# Substitutions in a helical minibinder against a GNAT acetyltransferase

The starting design is a 72-residue minibinder that lays two helices across a GNAT family acetyltransferase.

Target sequence: MQIKQATSADLETVCQFYQEVCAQQQGDEYGADWHWGVYPNRDLLADRIDNGMVVEGLVNGQVATVGILTTGEDPNYRQVSWAIAAPEQQITVLHLFAVSKNFRGQGLAKQMLQKLFEFAKNKGYAVMHLDVMTGNVPAERAYVKSGFRFAGEVVLHYEDIGDTSAHMYERKL

Starting binder: SNTVLNDVLNEYLEKVLKLFNYKELKDFFRRAFDRYDELVAAGADPNDPEDAKELRAKMKETIEEIIEEKLQ

Folding the sequences together gives this model.
């Protein structure tokens, strides 16, 4: 698998990827609660291409996986007592990490995380943060196997679904 | 850092994630946090080295009991 940072020329492909992920998402108790047009949406993805880092994983020229990296601590993450200290500009947060259902069962989640760590390290980041909905066992297992460490539980407040808990993870890069 | 509980949890997480489904995992964390809060409320100081050592031992015992319940 090869990685590529998306540019504005890739916006339609990145939008199509997340539309398919949202359409394919499991509707059960530990699936992502993403809804195309609400979160994520086209304007968000365009912003992340311009102001963040949208990283595509390609298999035979097809986008199999995407992860989105931002610089600095998210406001909701500031309540966490992180064990790994780093300056704000050396913190990257992983958002919207997904593997296309058409490419599952090939170990791509693990391979993509390894490539994201190398990508972020080469950009000068010292630590990666993420959150995962409490009870999403496959995701938590994948992150723990990739060297993420549990850093706390927080309650996130969503306007449409109310309060939900998330597990916070950190990894040295 | 609030690291005593997190350090102990991280020692067991790979095993716990293999054994527990989503409901059991949520219950596991709730029980671990509740026990830790109970010990601190009873006077354990996680910033004191001797109390931290005892807290780690008690939390390991609690987590192992939860895991043993699952394996029965």
């Amino acid at each position: 698998m090869q990685i590529k940072q998306a540019t504005s020329a890739d916006l339609e492909t990145v939008c199509q990827f997340y539309q398919e992920v949202c359409a394919q998402q499991q509707g059960d108790e530990y699936g992502a609660d993403w809804h195309w047009g609400v979160y994520p949406n086209r304007d968000l993805l365009a912003d992340r291409i311009d102001n963040g880092m949208v990283v595509e994983g390609l298999v035979n020229g097809q986008v199999a996986t995407v992860g989105i990296l931002t610089t600095g601590e998210d406001p909701n993450y500031r309540q966490v007592s992180w064990a790994i200290a780093a300056p704000e500009q050396q913190i990257t947060v992983l958002h919207l990490f997904a593997v296309s259902k058409n490419f599952r069962g090939q170990g791509l989640a693990k391979q993509m995380l390894q490539k994201l760590f190398e990508f972020a390290k080469n950009k000068g980041y010292a630590v990666m943060h993420l959150d995962v909905m409490t009870g999403n066992v496959p995701a938590e297992r994948a992150y723990v196997k990739s060297g993420f460490r549990f850093a706390g539980e927080v309650v996130l407040h969503y306007e449409d679904i109310g309060d939900t808990s998330a597990h916070m993870y950190e990894r040295k890069l | 850092s609030n690291t005593v509980l997190n350090d102990v949890l991280n020692e067991y997480l790979e095993k716990v994630l293999k054994l527990f489904n989503y409901k059991e995992l949520k219950d596991f964390f709730r029980r671990a946090f509740d026990r830790y809060d109970e010990l601190v409320a009873a006077g354990a100081d996680p910033n004191d080295p001797e109390d931290a050592k005892e807290l780690r031992a008690k939390m390991k015992e609690t987590i192992e009991e939860i895991i043993e319940e699952k394996l029965q």

On the binder's first helix, N6 and N10 hydrogen-bond to the backbone of the target's A151 and F150, D7 forms a salt bridge with R149, and L17 rests against a target helix. The binder's second helix offers Y22, L25, K26, F29 and F33. Binder residues L9, L13, F29 and F33 gather around the target's F150.

Every structure and change in binding here is computed rather than measured. Each variant is compared with its parent, the best design up to that point.

## S to Q at position 1, N to S at 10, F to H at 29

Q: Is this variant predicted to improve on the parent?

A: No, it is a step backward. The binder shifts pose, and S10 lies against the target's K145, without the old hydrogen bond to F150. H29 keeps F150 but trades H167 for R149, while Q1 has no lasting contact. No single substitution can be blamed.

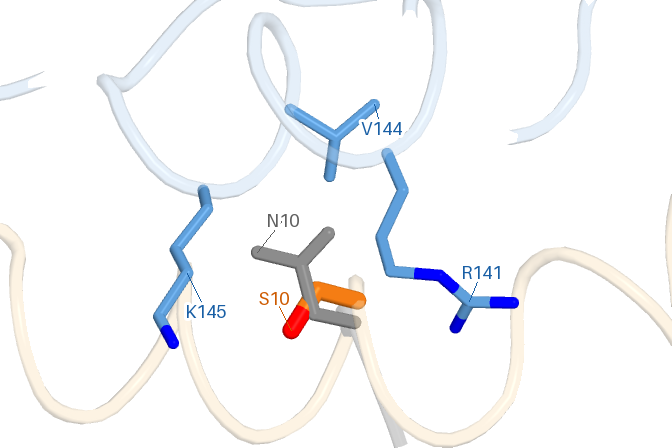
N to S at position 10 near target R141, V144 and K145, with the old binder overlaid on the new pose (old side chain gray, new orange, target blue). Here and below, any dashes link polar atoms that lie close in one sampled model; the text counts only contacts that most of the models share.

## L to A at position 13

Q: Can I order this one without worrying about losing binding?

A: No, binding is predicted to drop. Leucine reaches the target's F150, whereas alanine touches V144 instead. A lone methyl group probably leaves this hydrophobic patch underfilled.

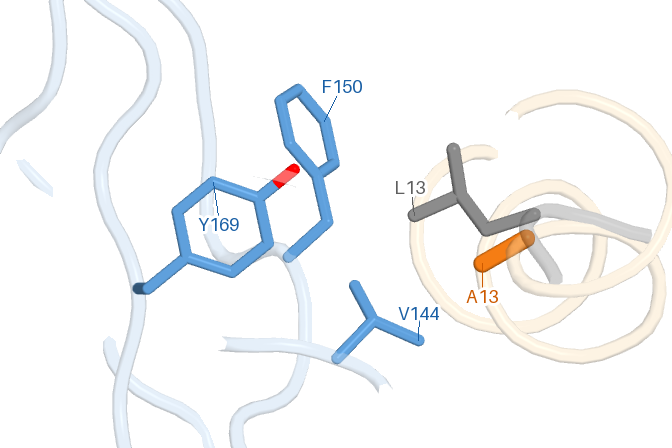
L to A at position 13, with target V144, F150 and Y169.

## V to P at position 16

Q: Is binding impaired by this proline?

A: No, predicted binding is about the same. Neither residue holds a contact with the target. Elsewhere, the binder's K18 gains target R141 and its K26 loses T134. Proline often disrupts helices, yet shows no clear cost here. The parent keeps valine.

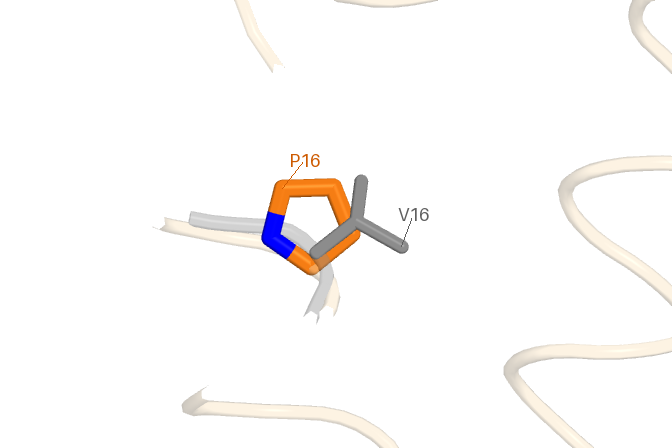
V to P at position 16, with no target residue close enough to draw.

## N to S at position 6

Q: Does the prediction put this variant ahead of the parent?

A: No, it falls behind. Serine still touches the target's A151, but loses the hydrogen bond to its backbone and the contact with F150, probably because it is too short. New contacts by the binder's T3 and L13 do not compensate.

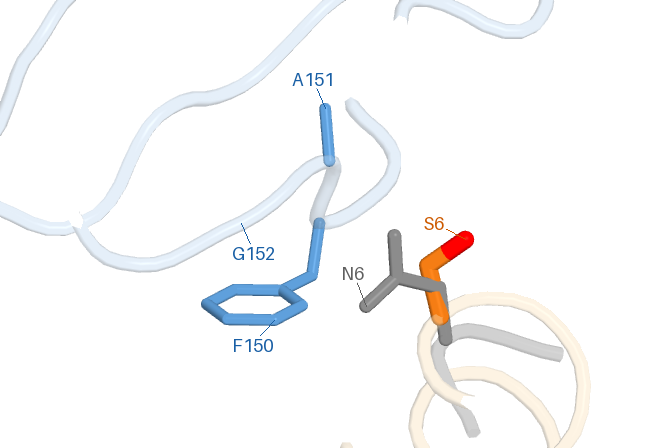
N to S at position 6, with target F150, A151 and G152.

## L to W at position 17

Q: Can I make this substitution and expect to keep binding?

A: No, predicted binding falls sharply. Leucine nestles against E140, R141 and V144 on the target's helix, and with tryptophan the binder cannot be placed reliably. The double ring may be too bulky for that site.

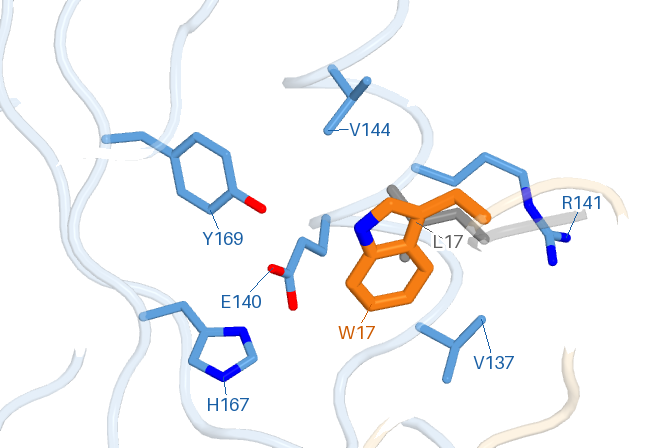
L to W at position 17, with target V137, E140, R141, V144, H167 and Y169.

## F to L at position 29

Q: Does binding suffer with leucine here?

A: Yes, it is predicted to suffer badly. The parent's phenylalanine contacts the target's F150 and H167, while the variant has no dependable pose. Leucine is also hydrophobic, so these aromatic neighbors seem to need the size or flat face of a phenyl ring.

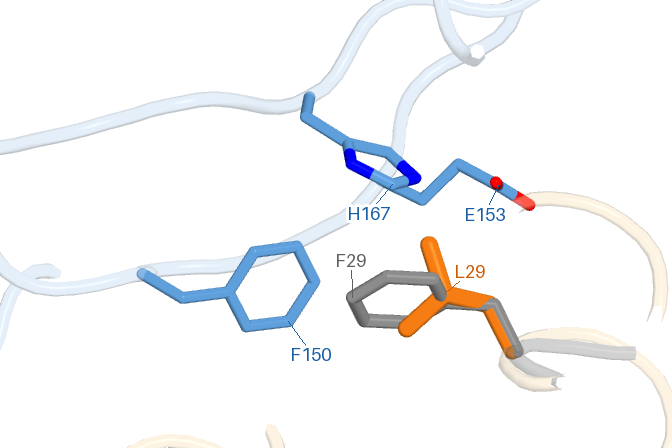
F to L at position 29 near target F150, E153 and H167, with the variant overlaid on the parent's pose.

## E to R at position 14, L to Y at 17, F to N at 33

Q: Is this combination a predicted improvement?

A: No, it is a long step backward. R14 settles against the target's V144 and K145, and Y17 forms hydrogen bonds with E140, Y169 and R141. However, N33 gives up F150 and only grazes E153. Lost aromatic packing or crowding at 17 could outweigh the new bonds.

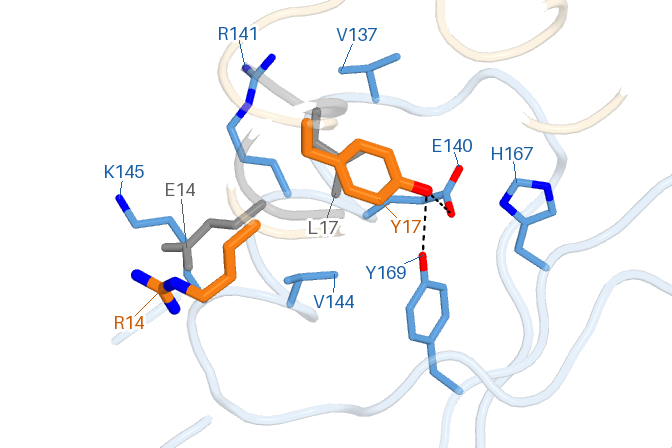
L to Y at position 17 and E to R at 14, with target residues including E140, R141, V144, K145 and Y169.

## Y to I at position 22

Q: Is this variant a safe order as far as binding goes?

A: No, a large loss is predicted. Tyrosine lies against the target's Y30 and G135, and the isoleucine variant finds no trustworthy placement. Its branched side chain may suit the start of the second helix poorly, though contacts cannot settle that.

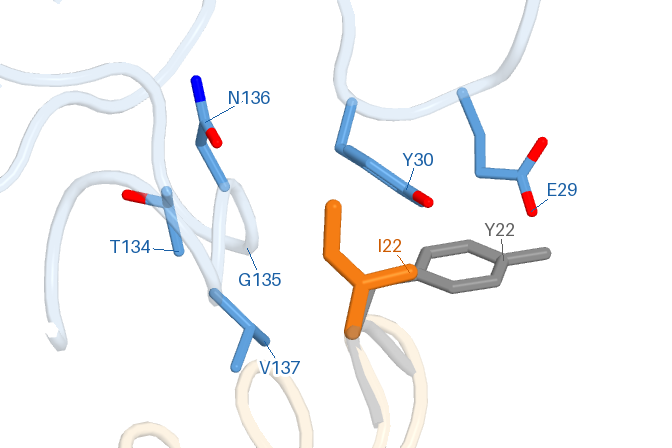
Y to I at position 22 near target Y30, T134, G135 and V137, with the variant overlaid on the parent's pose.

## L to M at position 17, K to Q at 18, L to R at 25

Q: Do these substitutions impair binding?

A: Yes, the prediction is for weaker binding. M17 keeps leucine's target partners, and position 18 stays marginal. R25 only brushes the target's V137, where leucine sits snugly. A charge beside that hydrophobic residue is a plausible cause, but it is not tested alone.

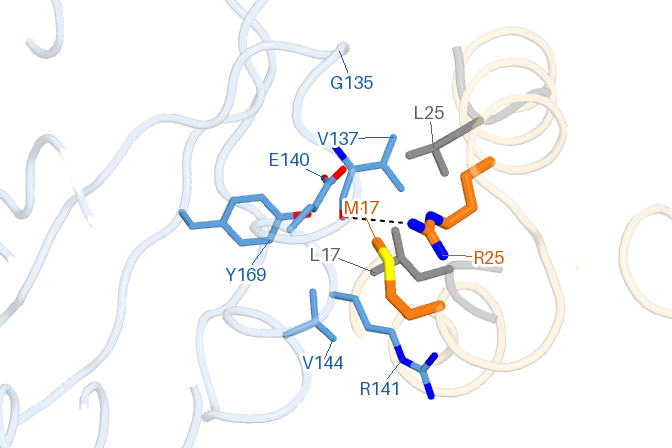
L to M at position 17 and L to R at 25, with target residues including V137, E140, R141 and V144.

## N to R at position 10, F to Y at 33, A to S at 42

Q: Is this variant expected to beat the parent?

A: No, it trails far behind, with no reliable pose. It replaces the asparagine that bonds to the target's F150 backbone, puts a positive charge near R149, and adds a hydroxyl to a ring contacting F150 and E153. Any of these could matter, while binder A42 lies outside the interface.

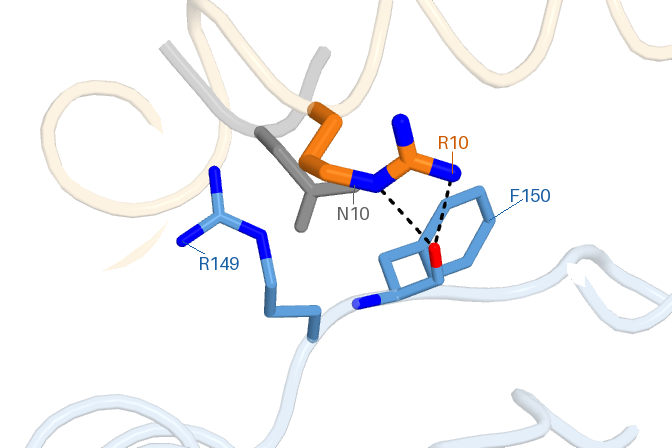
N to R at position 10, with target R149 and F150.

## N to M at position 10, E to I at 14, L to A at 25

Q: Can I order these together without risking binding?

A: No, binding is expected to drop steeply, and the binder's placement becomes uncertain. Methionine cannot reproduce asparagine's hydrogen bond to the target's F150, alanine offers V137 less surface, and E14 has little contact to lose. The effects cannot be separated.

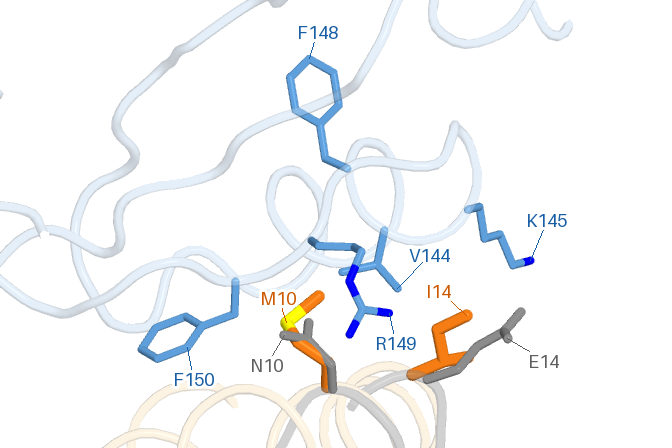
N to M at position 10 and E to I at 14 near target V144, K145, R149 and F150, with the variant overlaid on the parent's pose.

## L to Y at position 25

Q: Is binding impaired by this tyrosine?

A: Not at all; it is predicted to be enhanced. Leucine touches only the target's V137. Tyrosine keeps that contact and reaches E140 and H167, hydrogen-bonding to both, while the binder's L17 gains V137 and a hydrogen bond from its backbone to R141. A ring with a polar tip seems well matched to a hydrophobic spot with polar neighbors. This variant becomes the parent.

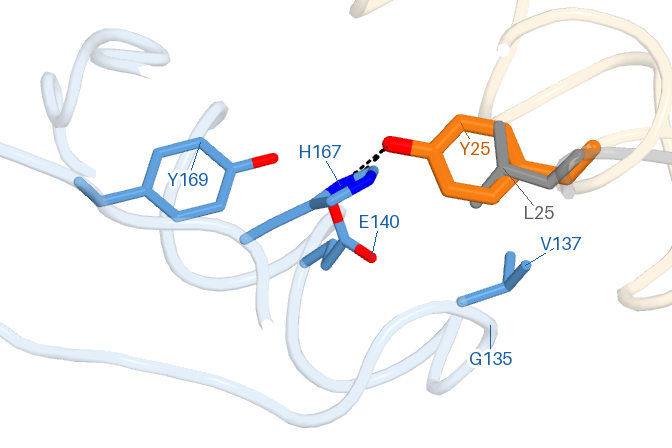
L to Y at position 25, with target G135, V137, E140, H167 and Y169.

## N to R at position 2, T to L at 3, L to I at 19

Q: Is this variant predicted to outdo its parent?

A: Yes, it is an improvement. L3 rests on S81 and A83 in a target loop, where threonine has no lasting contact, and the binder's N6 gains packing against A151. R2 and I19 stay off the interface. Leucine's added hydrophobic surface is a likely contributor, though it is not isolated. All three substitutions carry forward.

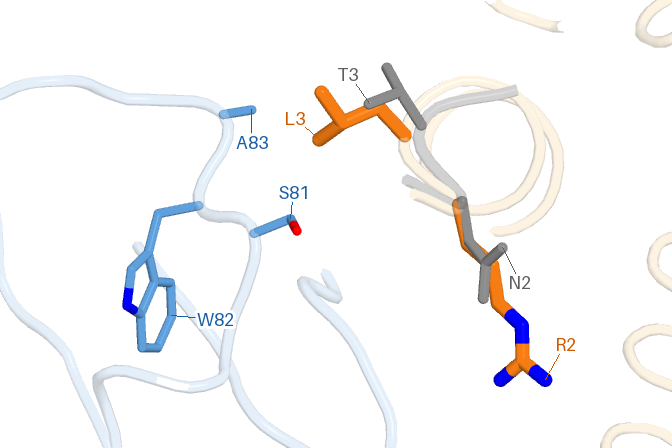
T to L at position 3 and N to R at 2, with target S81, W82 and A83.

## L to N at position 3, N to Q at 6, L to F at 17

Q: Can I count on binding holding up in this variant?

A: No, it is predicted to fall a long way. N3 loses the target's A83 and scarcely reaches S81. Q6 keeps the hydrogen bond to A151 and adds G152, while F17 loses V137. Weaker packing at 3 or a poorly fitting ring at 17 could explain the loss.

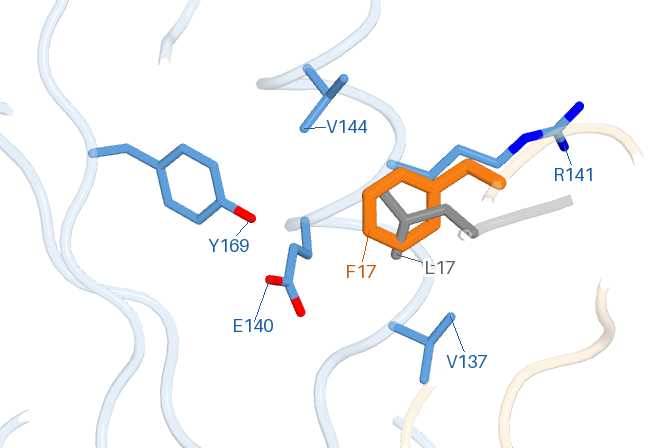
L to F at position 17, with target V137, E140, R141, V144 and Y169.

## Y to P at position 22

Q: Does proline here harm binding?

A: No, predicted binding improves. In this parent, tyrosine contacts only the target's Y30, whereas proline meets both Y30 and G135. The binder's Y25 also gains G135, and its E14 gains V144. Proline often suits the start of a helix, which may explain the contrast with isoleucine, although that variant has a different parent. Proline is kept.

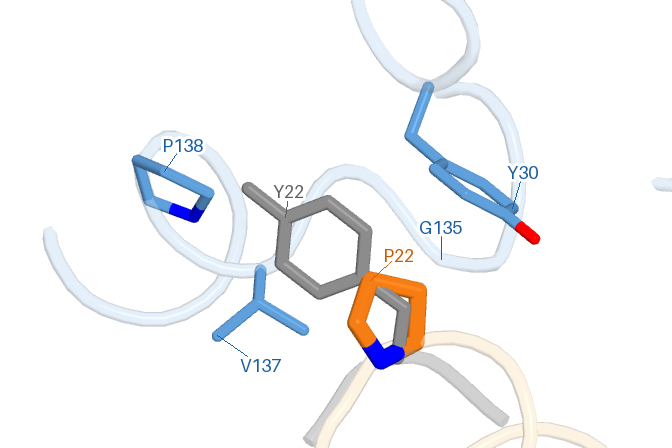
Y to P at position 22, with target Y30, G135, V137 and P138.

## N to E at position 10

Q: Is glutamate here a predicted improvement on the parent?

A: No, it is a large step backward. The pose changes, and E10 touches the target's K145 and forms a salt bridge with R141, leaving R149 and F150 behind. Glutamate lacks asparagine's amide donor, so losing the hydrogen bond to F150 may be what unseats the binder.

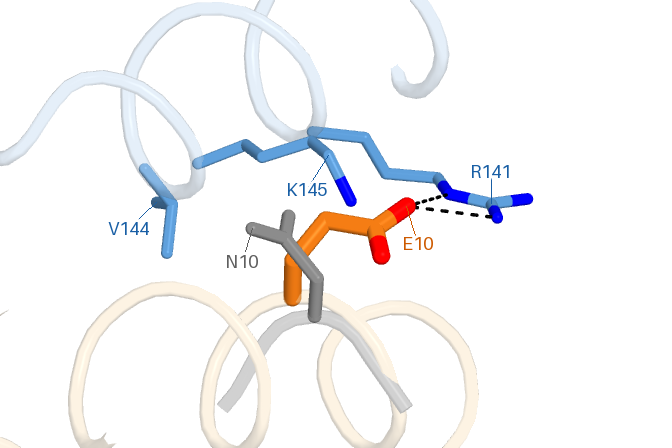
N to E at position 10 near target R141, V144 and K145, with the old binder overlaid on the new pose.

## The resulting design

The best design carries R2, L3, I19, P22 and Y25. Its predicted binding is far better than the starting design's, and its interface is modelled with confidence.

Final binder: SRLVLNDVLNEYLEKVLKIFNPKEYKDFFRRAFDRYDELVAAGADPNDPEDAKELRAKMKETIEEIIEEKLQ

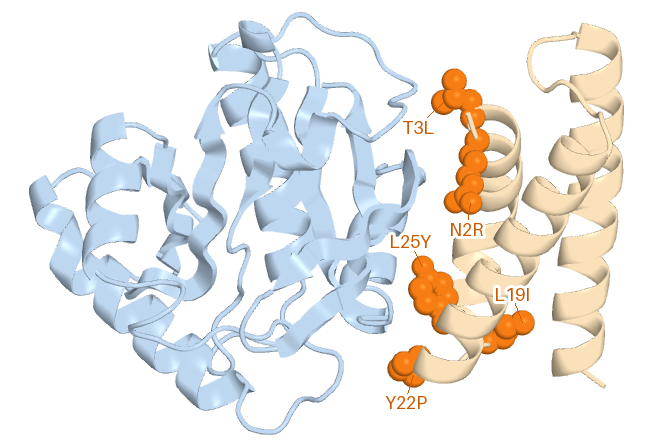
The final complex, with the target pale blue, the binder pale orange and side chains that differ from the start as orange spheres.

## What this target wants

The predictions favor asparagines at binder positions 6 and 10, bonding to the target's backbone at A151 and F150. Every variant that replaces N10 fares worse. Around the target's F150 they favor phenylalanine at 29 and, less certainly, at 33. Binder L9 and the D7 salt bridge to target R149 persist but are untested.

Along the target's helix, the predictions favor leucines at binder positions 13 and 17, with tyrosine at 25 to reach target E140 and H167. At the edges, they favor proline at 22 and probably leucine at 3.

They argue against shortening side chains at 6, 13 or 29, against aromatic rings at 17, and against isoleucine at 22. New polar contacts alone are no guarantee, as variants that gain them while giving up a contact with target F150 are predicted to bind worse.